User: A glutamate lying between two histidines on one helix marks this site on an IrrE N-terminal-like domain-containing protein from Bacillota.

The target is: MNILGTDYSIFSSNVTKDKDLDGLGGYTDFDAKEIVINSEIDTVTRKNTIVRHEIIHAFLYESGLDVSSWGRNEEIVDWIALQFPKLMEVFNELKCI

The starting antibody Fv is: VH: EVQLVESGAEVKKPGSSVKVSCKASGGSFLKAIFSWVRQAPGQGLEWMGGILHTYKLANYAQKFQGRVTITADRSTSTVYMELSGLRSEDTAVYYCARGIYYYYSDDSVLWGRGTLVTVSS VL: QSVLTQPPSASGTPGQRVTISCSGSSSNIGSNDVYWYQQLPGTAPKLLIYRANKRPSGVPDRFSGSKSGTSASLAISGLRSEDEADYYCATENYSEVIAVFGGGTKLTVL

The two are predicted to dock like this:
């Protein structure tokens, strides 16, 4: 998956194989260029929200916004992850995408 | 279950440096924020600085800027705090504390037992 | 001096309600999450309240927190002798890697 010119791998793992998933639904590793999703997430809706959340982290990092606090802000990232499908509906309705 | 184990007590001479380690067992290291907080005898808690490893970002209280360095090693799950130019007023218990920076996690801040550093001539 | 101001001491009798104040500014309490820590004599601090008013698992519901504007408050209802400890407020901003601690309040149970 290409994010602003950088190829990221996205895959699932579990806490037994990956200690960094302990207590998390997923994470983005900027050094490894990996997005890791916890395989124990039991709903598609929650899994998809977490996938969007981690992809947004990768975009913010690869755009150079990791140097500012708002580009690292978990609350802002989560808001975008939750609302993006609804935003897409409105953008499509108004034909601005 | 997460535990923080700090290195043992140290006695140091004025002008020297000390490097205290904090090993995290369990929990995410990548998404952790580690803080170093000290407490001089009979005094309150004093934040020295912290590190957010996922961004390799360390920051320090103004009072310690230039004397403290905080680093992390993911392969050993260990965070270090080095304080240089030691003086008698640096005698304190040095704590590490770990929080998780992740929106879908309950906030949990765990503290180590503390490491006494004594600075005497 | 601390930029978060707490009374240096507080007291109460068993069964009473005690509050501990924490006064700050728009740049700390007004803009960041507020945390409360309990430090029993001779022990490491322990998280009591996070994000102004939330309790971690294992903390009794007689402990509560609130925040309004640039001030925060910790309340302890049904005071018990084991509540005798030092209490610290702090503001924490993880995305900036910044924390500020109050000076602490020594609670005595009479």

How do they meet?

Expert: That glutamate is target E54, near H53 and H57 on a largely acidic surface. CDR-H1 lies along target D20 to D29, CDR-H2 meets F30 and R72, CDR-H3 reaches G26, H53 and D78, and CDR-L3 touches S69 and R72. Antibody residues are marked heavy or light, and numbering is sequential along each chain. All structures and binding effects here are computed, not measured.

User: What does heavy G26->Y + heavy S28->W do?

Expert: This mutant is predicted to be damaging. Heavy Y26 gains contact with target K19 and D22, but heavy W28 loses the serine's packing against target D20 and L24. Neighbouring backbone hydrogen bonds also disappear, suggesting that the two rings together displace CDR-H1.

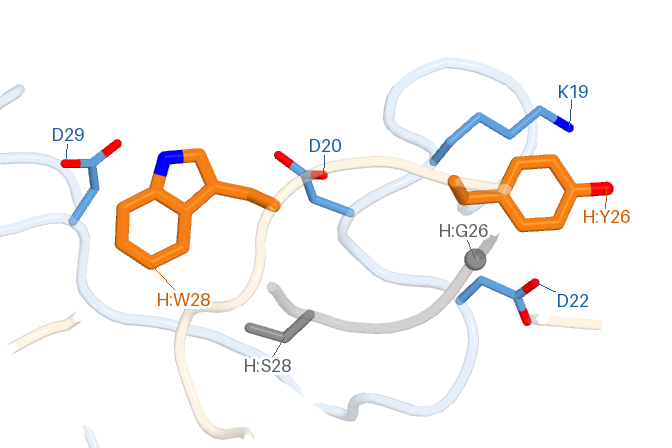
Heavy G26->Y + heavy S28->W near target K19, D20 and D22, with the old binder laid onto the new pose, old side chains gray, new ones orange and target residues blue. Throughout, dashed lines are the polar contacts of just the one model drawn; a bond that most other predictions lack is treated as absent in the text.

User: And heavy L57->M + heavy Y103->F?

Expert: The prediction is damaging. In CDR-H2, heavy M57 still rests against target R72. In CDR-H3, heavy F103 lacks the tyrosine hydroxyl and loses target E75, while heavy L30 leaves target D20. These small changes explain the result only partly.

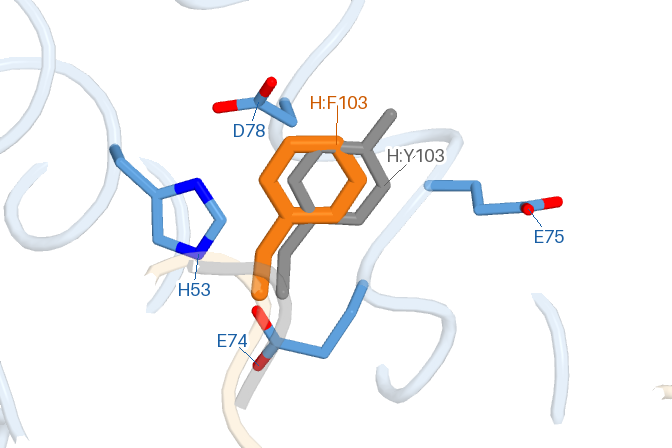
Heavy Y103->F beside target E74, E75 and D78.

User: What about heavy Y104->F + light E96->N?

Expert: It is predicted to be tolerated, with no clear change, so the baseline stays. Heavy F104 cannot hydrogen bond to target D78, but its ring remains against target I50 and H53 and adds T49, while its backbone bonds to target R46. Light N96 bonds to target R72 instead of S69. Gains and losses plausibly cancel.

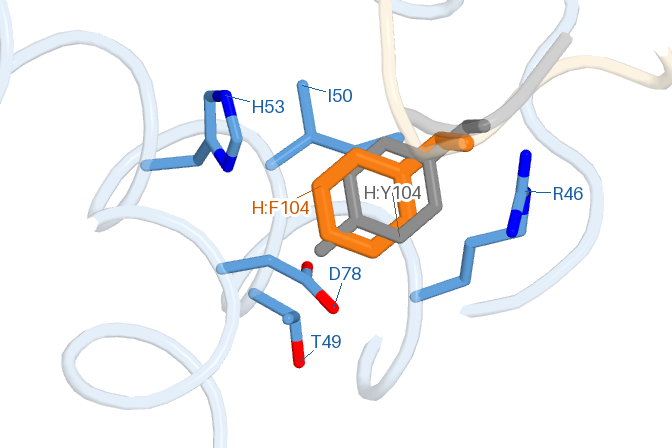
Heavy Y104->F among target R46, T49, I50, H53 and D78.

User: How does heavy F29->L + heavy L57->V + heavy Y103->V fare?

Expert: These substitutions are predicted to be damaging. Heavy V57 retains target R72, but heavy L29 and L30 lose their backbone bonds to target D20. The short heavy V103 keeps target D78 yet no longer lies against E74 and E75. Either loop could be responsible.

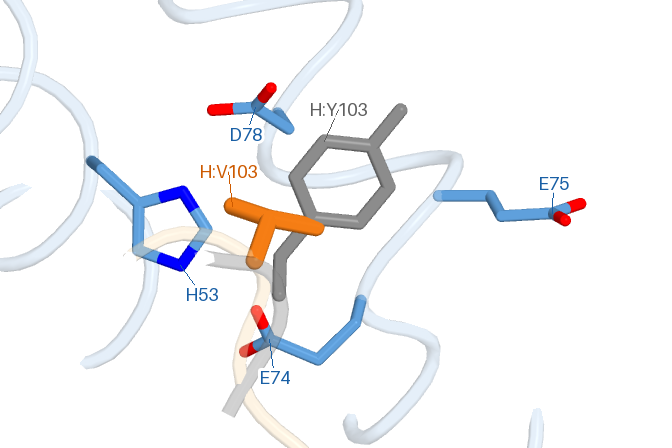
Heavy Y103->V with target E74, E75 and D78.

User: What happens with heavy K31->H + heavy Y104->I?

Expert: A strongly damaging effect is predicted, and no reliable complex emerges. In the baseline, heavy K31 in CDR-H1 forms a salt bridge with target E74, and heavy Y104 bonds to target D78. Histidine is mostly neutral and isoleucine has neither ring nor hydroxyl, so both interactions may suffer.

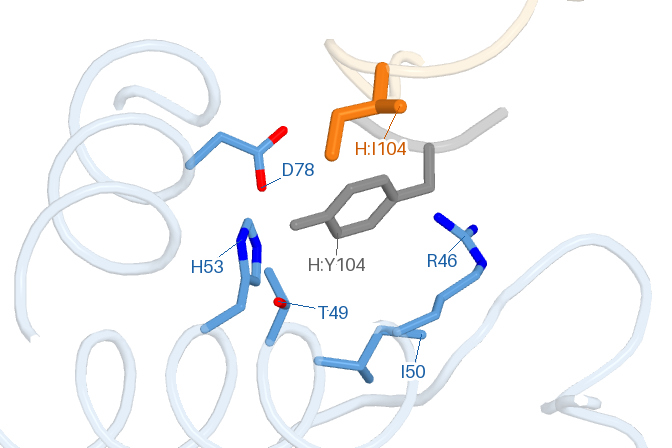
Heavy Y104->I near target I50, H53 and D78.

User: And heavy S28->P + heavy Y55->F + heavy Y103->N?

Expert: This is predicted to be severely damaging, leaving the antibody's placement uncertain. It removes the hydroxyls available for heavy S28 to bond to target D20 and heavy Y55 to target H57, plus the heavy Y103 ring covering target E74, E75 and D78. Their separate costs are unknown.

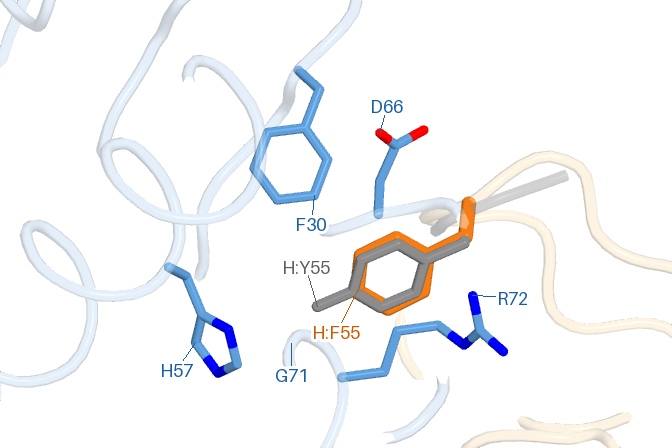
Heavy Y55->F amid target F30, H57, D66 and R72.

User: What does heavy G26->P + heavy Y101->T give?

Expert: The pair is predicted to be strongly damaging, with no dependable pose. Threonine probably cannot reach the backbone of target R72 and E74 as heavy Y101 does from CDR-H3. Heavy G26 only grazes target D22, but proline could restrict the loop's shape.

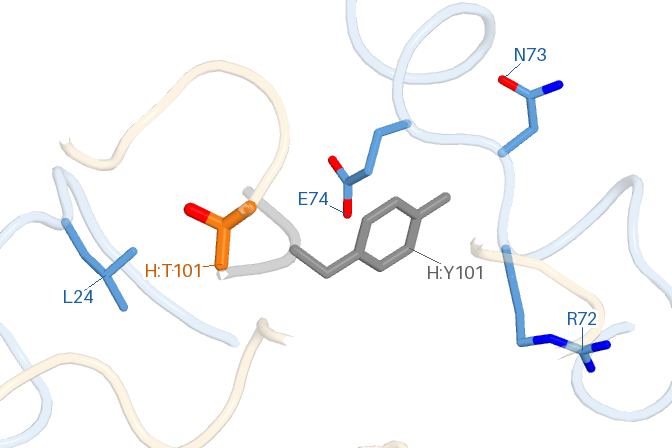
Heavy Y101->T beside target R72, N73 and E74.

User: How about heavy G26->D + heavy S28->K + heavy Y103->F?

Expert: It is predicted to be very damaging, and the new contacts cannot be trusted. Heavy D26 might repel target D22, while heavy K28 may not fit where serine meets target D20 and L24. Heavy F103 also drops a hydroxyl beside the target's acidic helix.

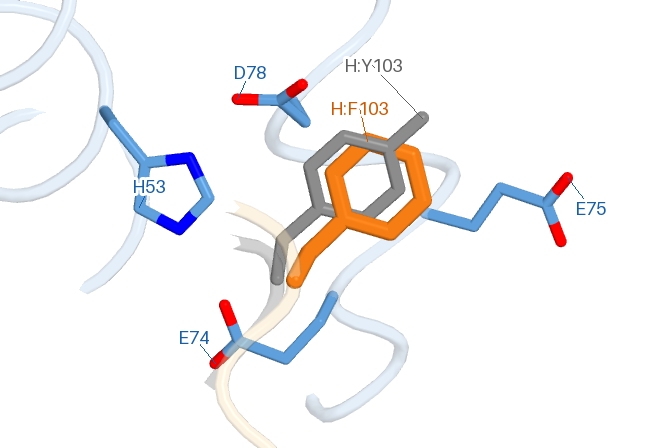
Heavy Y103->F near target H53, E74, E75 and D78.

User: What of heavy G27->Y + light E96->S?

Expert: Predictions class it as strongly damaging. Heavy Y27 keeps the backbone bond to target D22, but heavy F29 and L30 lose theirs to target D20, perhaps because the loop needs glycine's flexibility. The shorter light S96 gives up target S69 and only brushes R72.

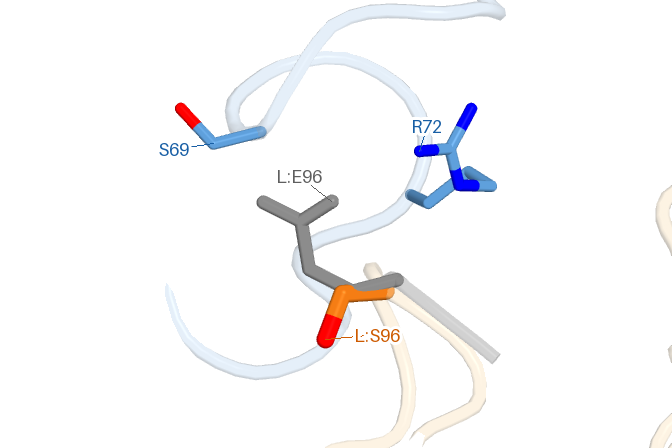
Light E96->S with target S69 and R72.

User: And heavy T54->K + heavy L57->F?

Expert: This CDR-H2 mutant is predicted to be damaging. Heavy K54 makes fuller contact with target F30, and heavy F57 stays on target R72. However, heavy Y101 loses its bond to that arginine's backbone and CDR-H1 sheds some packing, so the added bulk may shift adjacent loops.

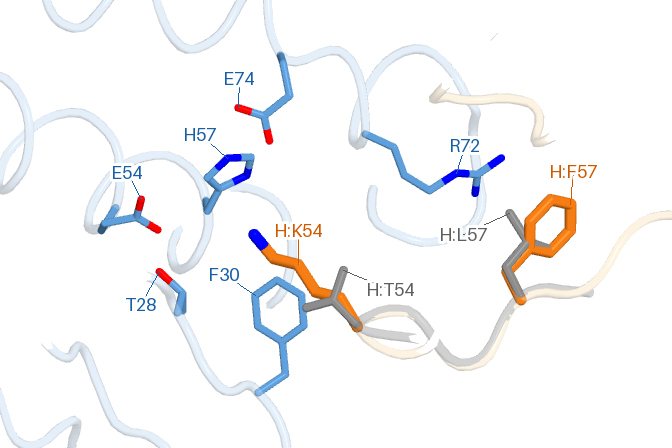
Heavy T54->K + heavy L57->F near target T28, F30 and R72.

User: What does heavy T54->V + heavy Y103->R + light Y94->F do?

Expert: It is predicted to be advantageous and becomes the baseline. Heavy R103 keeps the backbone bond to target E74 and adds a salt bridge with target D78, a natural match for this acidic helix. Heavy V54 sets a nonpolar surface against target F30, which threonine hardly reaches. Light position 94 has no lasting contact either way. Both heavy substitutions plausibly help, though neither is isolated.

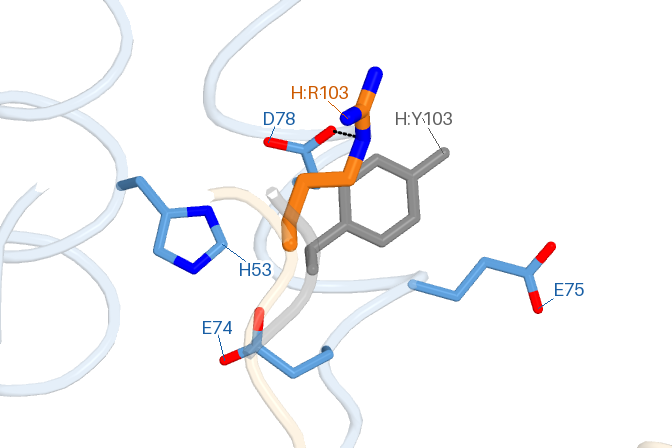
Heavy Y103->R beside target E74, E75 and D78.

User: How does heavy G26->N + heavy L30->V + heavy Y102->N compare?

Expert: Against the new baseline, it is predicted to be damaging. Heavy N26 remains peripheral, and the shorter heavy V30 loses target Y27 and D29. In CDR-H3, heavy N102 forfeits the tyrosine's packing and its hydrogen bonds to target E54 and the target G26 backbone, probably for lack of reach.

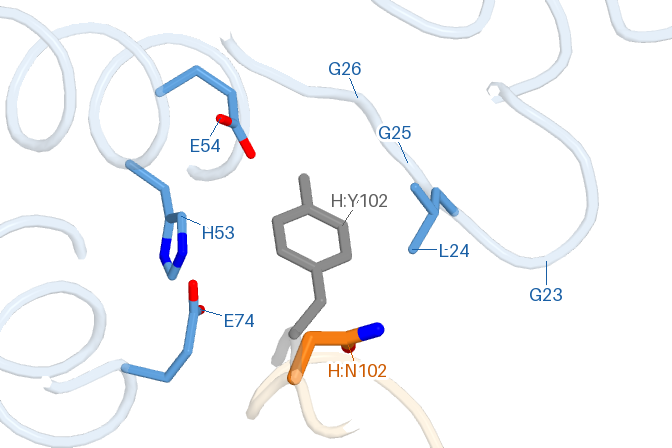
Heavy Y102->N among target L24, G26 and E54.

User: What about heavy L30->M + heavy K31->W + heavy S105->Q?

Expert: The trio is predicted to be tolerated, about level with the baseline, and is not carried forward. Heavy M30 keeps leucine's contacts, heavy W31 leaves target L24 for T28, F30 and H57, and heavy Q105 gains a bond to the target G23 backbone. Heavy Y104 loses target D78, possibly offsetting the gains.

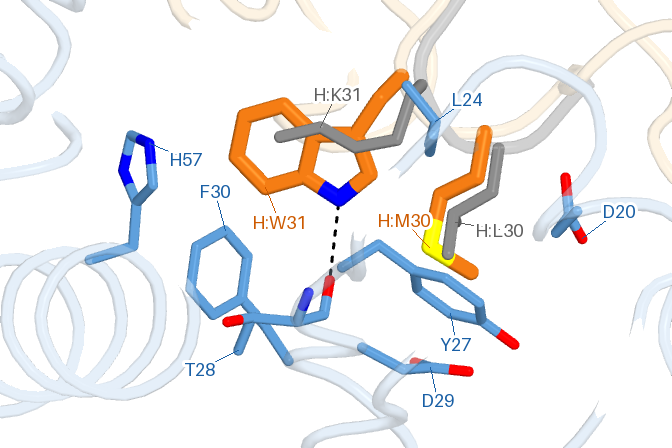
Heavy L30->M + heavy K31->W near target Y27, T28, F30 and H57.

User: And heavy Y102->F + heavy Y104->F?

Expert: Removing both hydroxyls is predicted to be severely damaging. Hydrogen bonds to target G25, G26, E54 and D78 vanish, leaving heavy F102 against target L24 and heavy F104 against target H53. Since heavy F104 is tolerated in another mutant, suspicion falls on heavy F102 or the combined loss.

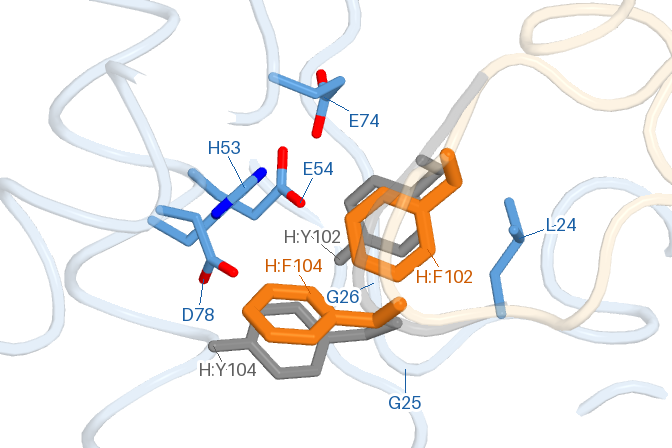
Heavy Y102->F + heavy Y104->F with target G26, H53, E54 and D78.

User: What happens with heavy S28->Y + light F94->Y?

Expert: This mutant is predicted to be advantageous, and it replaces the baseline. Heavy Y28 gives up serine's hydrogen bonds to target D20 but spreads across target D20, G23 and L24, a stretch that may suit a flat ring. The restored light Y94 still makes no steady contact, though an indirect effect is possible. Elsewhere, heavy R74 gains a bond to target Y27, and heavy Y101 to target E75.

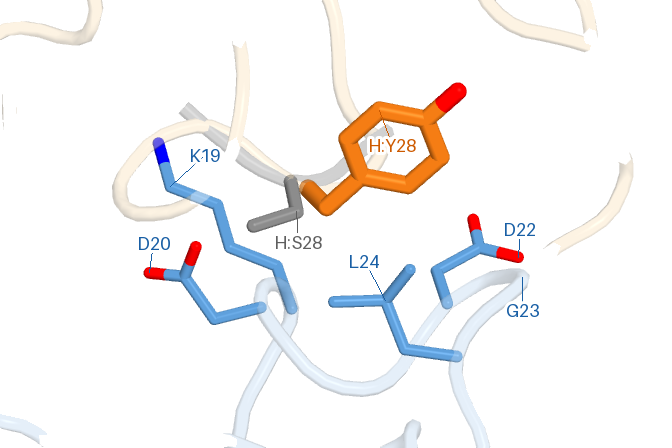
Heavy S28->Y beside target D20, G23 and L24.

User: How about heavy Y102->F + light E96->L?

Expert: The predicted effect is strongly damaging, without a trustworthy pose. Phenylalanine cannot reproduce heavy Y102's hydrogen bond to target E54, nor leucine light E96's to target S69. This again suggests that the heavy Y102 hydroxyl matters, although it is never removed alone.

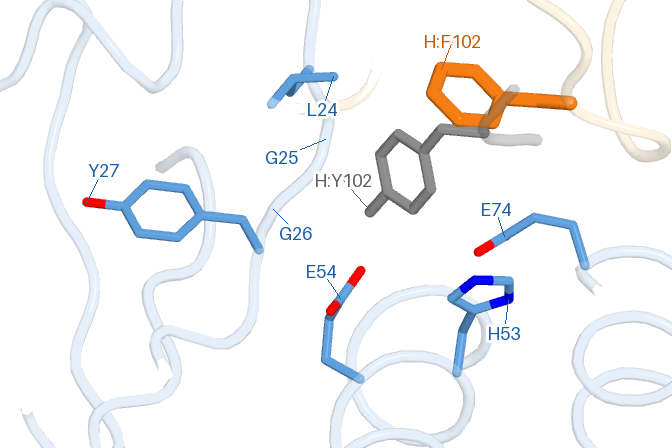
Heavy Y102->F near target G26, H53 and E54.

User: Which design comes out best?

Expert: Heavy S28->Y + heavy T54->V + heavy Y103->R, predicted to be strongly advantageous over the start, with a confidently modelled interface.

Its sequence is: VH: EVQLVESGAEVKKPGSSVKVSCKASGGYFLKAIFSWVRQAPGQGLEWMGGILHVYKLANYAQKFQGRVTITADRSTSTVYMELSGLRSEDTAVYYCARGIYYRYSDDSVLWGRGTLVTVSS VL: QSVLTQPPSASGTPGQRVTISCSGSSSNIGSNDVYWYQQLPGTAPKLLIYRANKRPSGVPDRFSGSKSGTSASLAISGLRSEDEADYYCATENYSEVIAVFGGGTKLTVL

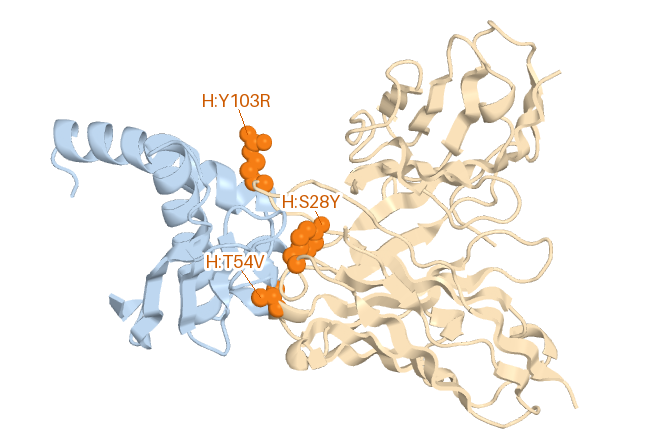
The whole final complex, with the target pale blue, the antibody pale orange and side chains that differ from the start as orange spheres.

User: What does this target want from a binder?

Expert: The predictions favor a CDR-H3 that combines rings with hydrogen bond donors: heavy Y101 at target E74 and E75, heavy Y102 reaching target E54, positive heavy R103 at target D78, and an aromatic at heavy 104 against target I50 and H53.

Around it, they favor heavy Y28 over target L24, leucine or methionine at heavy 30, and small, nonpolar heavy V54 with aromatic heavy Y55 at target F30. Salt bridges persist from heavy K56 to target D31 and from framework heavy R74 to target D20 and D29, while light 96 appears to suit a polar side chain that reaches target S69 or R72.

They disfavor replacing heavy G26 or G27, disturbing CDR-H1's backbone bonds to target D20, shrinking the CDR-H3 tyrosines to small residues, and removing heavy Y102's hydroxyl. Because every mutant combines substitutions, each single-position preference remains an inference.